# Substitutions in a minibinder against a bacterial RNA-binding protein

The target was an RNA-binding protein, or possibly one domain of it, from the Terrabacteria group. Its site combined a lysine-bearing helix with a strand and loop near the N-terminus.

Target sequence: MINFKLETEYIELNKLLKVTQICSSGGIANHLITDKLVRVDGEIETRKRCKIRSGQRVTYKNKSILVE

Starting 80-residue minibinder: GLTPEDLRFLARLPRFQANAFRLAGRLLRAARRGEVPVREAEERVENAQIVVEHHPRSAERHRRMLERLERELEELRRSR

Predicted complex (target, then binder):
């Protein structure tokens, strides 16, 4: 479980995957998202710039991020 | 690069914030030595930019560190 503390209203999904180092680049993050490999609150999310807010959970394979 | 003062400040931050700056400094040094592509250093500096963008309460301290890293990246690009 990765905990990411958010001090702004939201962070875009692709930036979240990059800054938490699940992905080494934005291009890889975009690819994983559009390939239906990333879930937000249990549902597949394909919008690479989806706004993620405090309280949401993002999952990819066996990794999960709790955005606080 | 990061100064000893920067490193002391980073020790007090959440791990993902601190790591963005530490990795940027490390990869810039490695790229200057020709050990990694400049693009890898660019990706790490971009993570530091994301941190500054999303942590406004500490933005001044983060901004000063980021500005030094960005200057080093620019110098590296011009020398390559």
């Amino acid at each position: 479980m990765i905990n990411f503390k958010l001090e702004t209203e939201y962070i875009e999904l692709n930036k979240l995957l990059k800054v938490t180092q699940i992905c080494s680049s934005g291009g890889i993050a975009n690819h994983l998202i559009t390939d239906k490999l990333v879930r937000v609150d249990g549902e597949i999310e394909t919008r690479k710039r989806c706004k993620i807010r405090s309280g949401q959970r993002v999952t990819y394979k066996n990794k999960s991020i709790l955005v606080e | 690069g990061l100064t000893p003062e920067d490193l002391r400040f980073l020790a007090r931050l959440p791990r993902f914030q601190a790591n963005a700056f530490r990795l940027a400094g490390r990869l810039l040094r490695a790229a200057r030595r020709g050990e990694v592509p400049v693009r890898e250093a660019e990706e790490r500096v971009e993570n530091a930019q994301i941190v500054v963008e999303h942590h406004p309460r500490s933005a001044e301290r983060h901004r000063r560190m980021l500005e030094r890293l960005e200057r080093e990246l620019e110098e590296l690009r011009r020398s390559r």

The binder's third helix lay against target K15, K18 and V19, and the following loop met target K5, E7 and T8. All structures and effects on binding were computed, and none was checked by experiment.

## Design 1: N47D

Binder N47, in helix 3, hydrogen-bonded to target K18 and rested against V19. With aspartate there, the design ranked worse than the start. It had no reliable bound structure, and the contacts did not explain why an acid beside a lysine fared poorly.

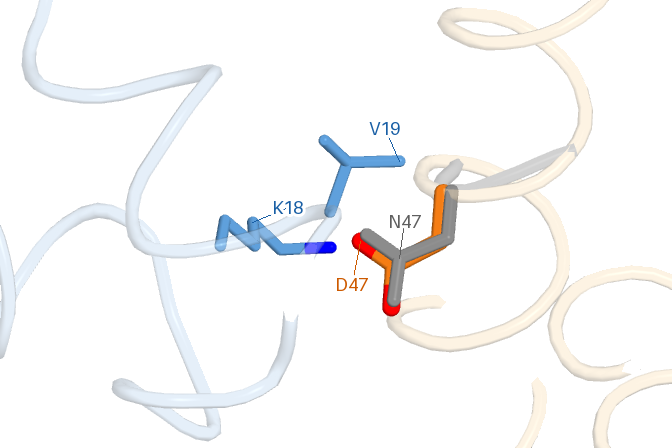
N47D overlaid on the earlier pose, with the old side chain gray, the new one orange, and target K18 and V19 blue. These views use one predicted model apiece and draw its polar contacts as dashes; some don't hold up in repeat predictions, and the text doesn't count them.

## Design 2: P56A+R57Q

In the loop after helix 3, binder P56 touched target T8, and binder R57 touched target E7. The pair of substitutions ranked worse, leaving the binder's placement uncertain. Losing proline's rigidity or the positive charge near a glutamate could each have contributed.

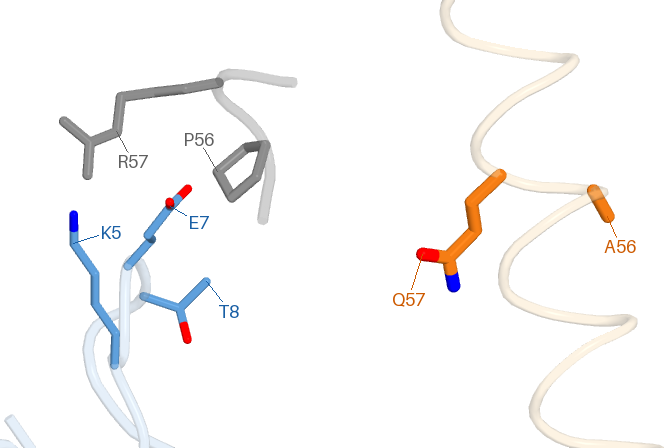
P56A+R57Q overlaid on the earlier pose, near target K5, E7 and T8.

## Design 3: L7E

Binder L7, in helix 1, had no consistent contact with the target. Glutamate ranked better, making this the running best. The new side chain had no steady partner either, but binder N47 gained a hydrogen bond to the backbone of target K18, so the benefit was probably indirect.

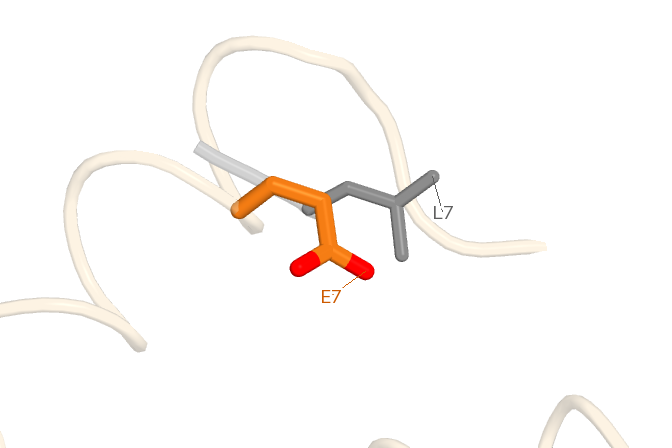
L7E, with no target residue near enough to draw.

## Design 4: E43A

Binder E43, in helix 3, made a salt bridge and a backbone hydrogen bond to target K18 and lay against S25. Alanine ranked worse than the running best and gave no dependable pose. Removing one of the lysine's acidic partners was the likely cost.

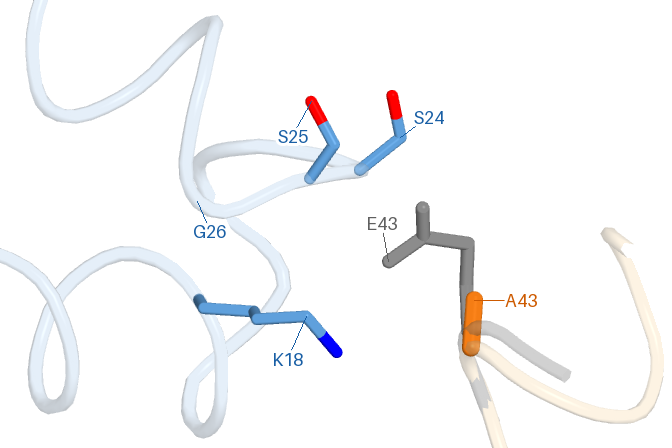
E43A beside target K18, S24, S25 and G26.

## Design 5: I50V

Binder I50, also in helix 3, nestled against target K15 and V19. Shortening it to valine made the design rank far worse, with no trustworthy model of the complex. Valine is just one carbon smaller, which suggested that this nonpolar contact needed a close fit.

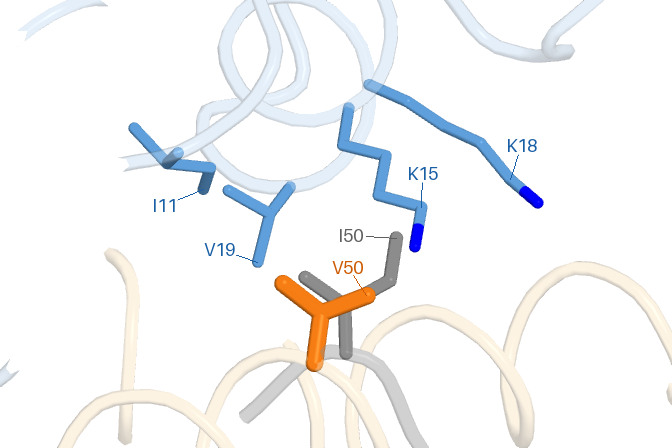
I50V among target I11, K15, K18 and V19.

## Design 6: E43N+N47E

Binder E43 paired with the charge of target K18, while binder N47 hydrogen-bonded to that lysine and touched target V19. This design ranked far worse and could not be placed with confidence. An acid one turn along apparently could not stand in for the original, though neither substitution was tested alone.

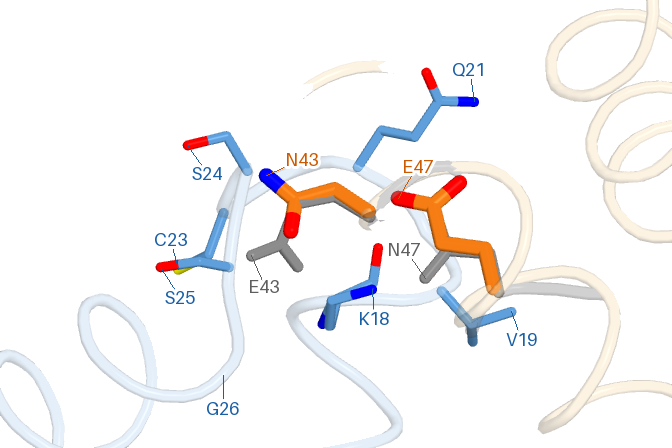
E43N+N47E overlaid on the earlier pose, near target K18, V19, Q21 and S25.

## Design 7: I50R

Arginine replaced binder I50, the residue lying against target K15 and V19. The result ranked far worse, and no convincing pose emerged. Charge repulsion from the lysine was plausible, but taken with valine's result, the simpler inference was that isoleucine's shape mattered.

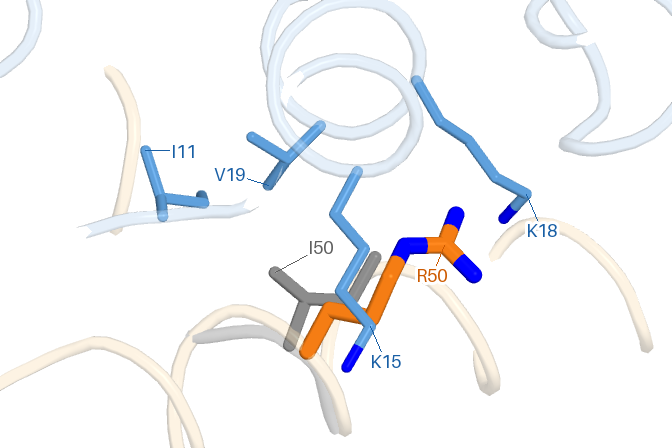
I50R overlaid on the earlier pose, among target I11, K15, K18 and V19.

## Design 8: N47D

With L7E present, binder N47 hydrogen-bonded to both the side chain and backbone of target K18 and touched V19. Aspartate ranked better here and joined the running best. It formed a salt bridge with target K18, stayed against V19 and hydrogen-bonded to Q21.

Charge pairing may have helped, yet the same substitution had ranked worse without L7E. Its value seemed to depend on the rest of the binder, for reasons the contacts did not reveal.

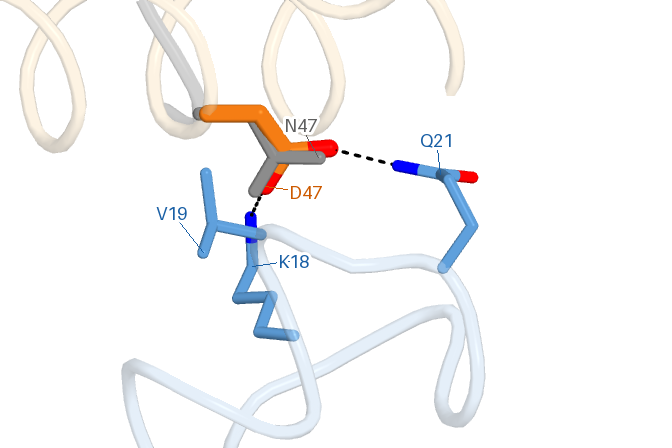
N47D beside target K18, V19 and Q21.

## Design 9: E46Y+D47H

Binder E46 and D47, neighbors in helix 3, each formed a salt bridge with target K18. Replacing both ranked far worse and left the complex poorly defined. Lost negative charge, bulkier rings or both may have been responsible.

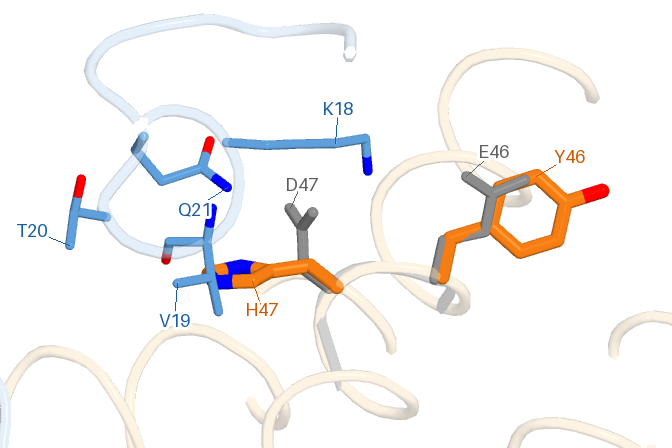
E46Y+D47H overlaid on the earlier pose, near target K18, V19, T20 and Q21.

## Design 10: P14A

Binder P14, in the loop before helix 2, only grazed target K5. The alanine design ranked far worse, without a reliable pose. So faint a contact hardly explained this; proline's restricted backbone may have shaped the loop.

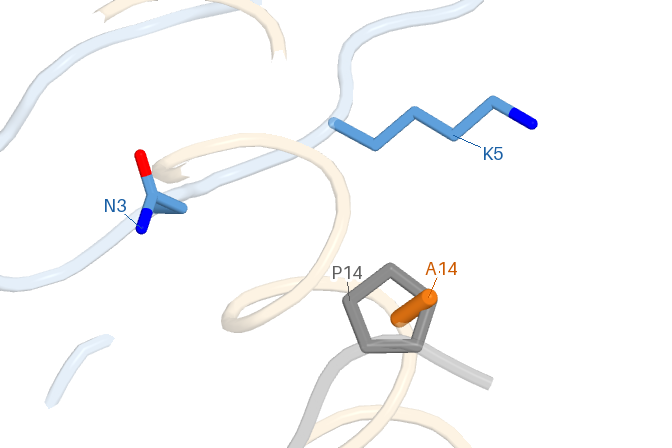
P14A overlaid on the earlier pose, near target N3 and K5.

## Design 11: H54M

At the end of helix 3, binder H54 sat against target L6, T8 and I11, and its backbone hydrogen-bonded to that of target E7. Methionine ranked far worse, and its contacts could not be assigned. A flexible chain perhaps fitted less well than the flat, polar ring.

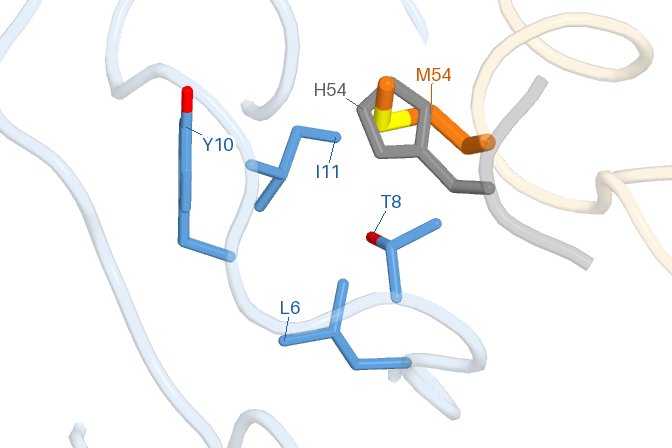
H54M among target L6, T8, Y10 and I11.

## Design 12: F16T

Binder F16, in helix 2, leaned on target I2. With threonine, the design ranked better and became the running best. Binder T16 hydrogen-bonded to the backbone of target N3, suggesting that a small hydroxyl-bearing side chain suited this strand better than a large ring.

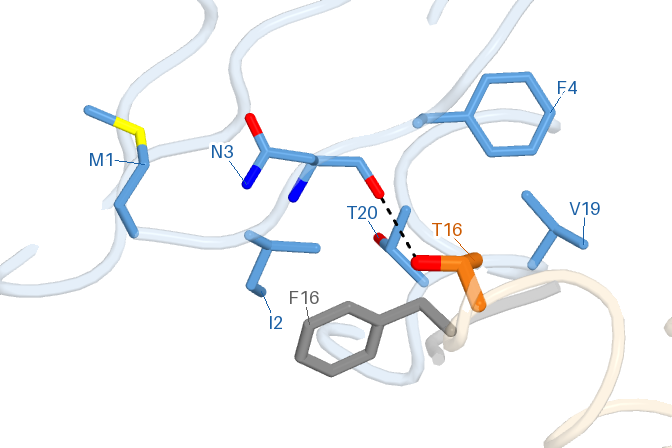
F16T near target I2, N3, F4, V19 and T20.

## Design 13: E5A+P14A

Binder E5, in helix 1, had no regular target partner, whereas binder P14 now rested on target K5. Together the alanines ranked worse, and neither held a steady contact. The earlier P14A result pointed toward the lost proline, although a role for E5A could not be excluded.

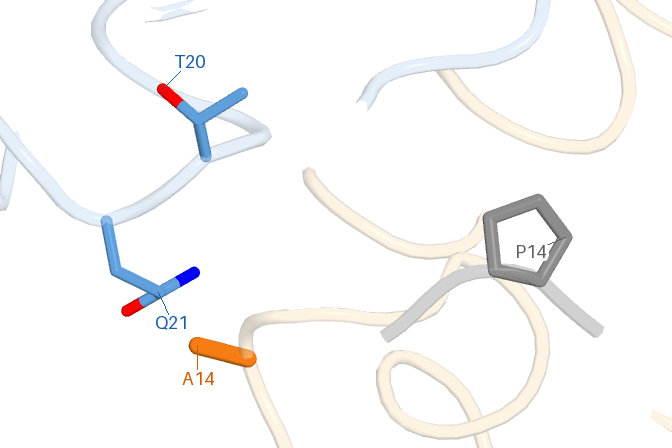
P14A, with the old binder overlaid on the new pose, near target T20 and Q21.

## Design 14: P56Q

Binder P56 lay against E7 and T8 in the target's loop. Glutamine ranked far worse, yielding no credible placement. Both designs lacking this proline had lost ground, consistent with its ring holding the binder's loop in a matching shape.

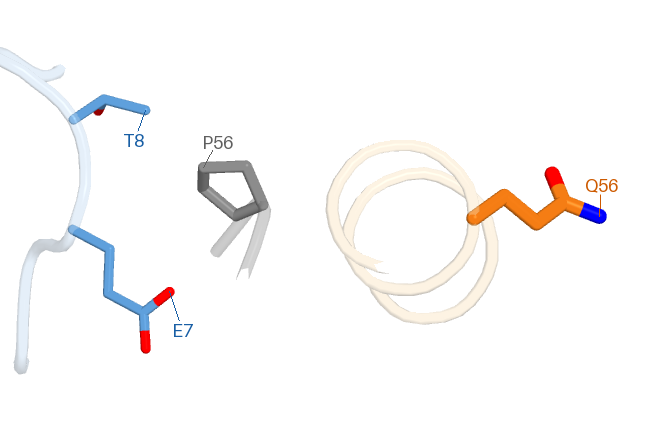
P56Q overlaid on the earlier pose, beside target E7 and T8.

## Design 15: R44E

Binder R44, in helix 3, sat near the like charge of target K18 and hydrogen-bonded to the backbone of S24. Reversing its charge made the design rank far worse, with the pose unresolved. Glutamate cannot donate that hydrogen bond and would have crowded the binder's nearby acids, which may have outweighed any attraction to the lysine.

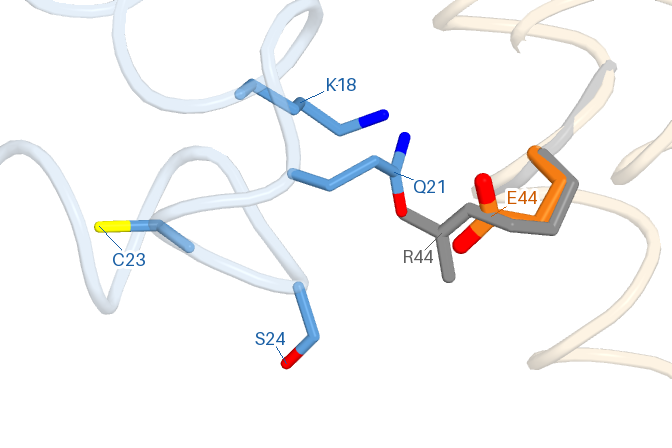
R44E overlaid on the earlier pose, near target K18, Q21, C23 and S24.

## Design 16: H62Y+M65I

Neither binder H62 nor M65, both in helix 4, consistently touched the target. The pair ranked better and was carried into the running best. The new residues also lacked lasting contacts, but binder T16 gained packing against target I2. A change in the binder's own packing was possible, and neither substitution could be credited separately.

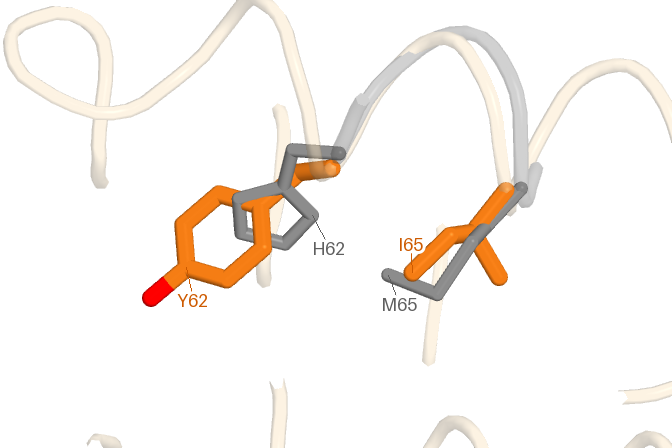
H62Y+M65I, with no target residue near enough to draw.

## Design 17: P14L

Binder P14 still lay against target K5. Leucine ranked worse, although it kept that contact. As with alanine, the likely loss was proline's constraint on the backbone.

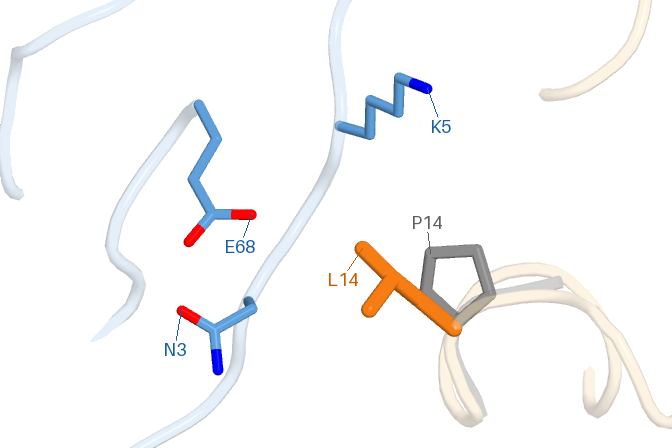
P14L near target N3, K5 and E68.

## The final design: L7E+F16T+N47D+H62Y+M65I

Design 16 was the overall best. It ranked far better than the start, and its interface was predicted with confidence.

Final sequence: GLTPEDERFLARLPRTQANAFRLAGRLLRAARRGEVPVREAEERVEDAQIVVEHHPRSAERYRRILERLERELEELRRSR

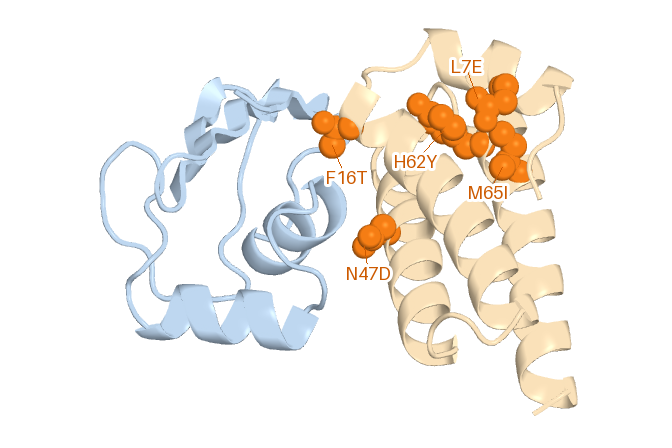
The final complex, with the target pale blue, the binder pale orange and the side chains changed from the start as orange spheres.

## What this target wanted from a binder

The predictions favored acids at binder positions 43, 46 and 47 around target K18, although aspartate at 47 helped only once L7E was present. They also favored arginine at 44 reaching the backbone of target S24, isoleucine at 50 against target K15 and V19, and histidine at 54 against target L6 and I11. Threonine was preferred to phenylalanine at binder position 16, beside the target's strand, and proline was preferred at 14 and 56.

Other modelled contacts were never varied: binder E53 paired with target K15, binder Q17 and H55 hydrogen-bonded to the backbone of target K5, and binder L23 touched target Q21.

The changes to avoid, by these predictions, were removing acids around target K18, reversing the charge of binder R44, shrinking or charging binder I50, and replacing binder H54 or either interface proline. The favored binder kept those features and made its other gains at positions 16 and 47 and away from the interface, in helices 1 and 4.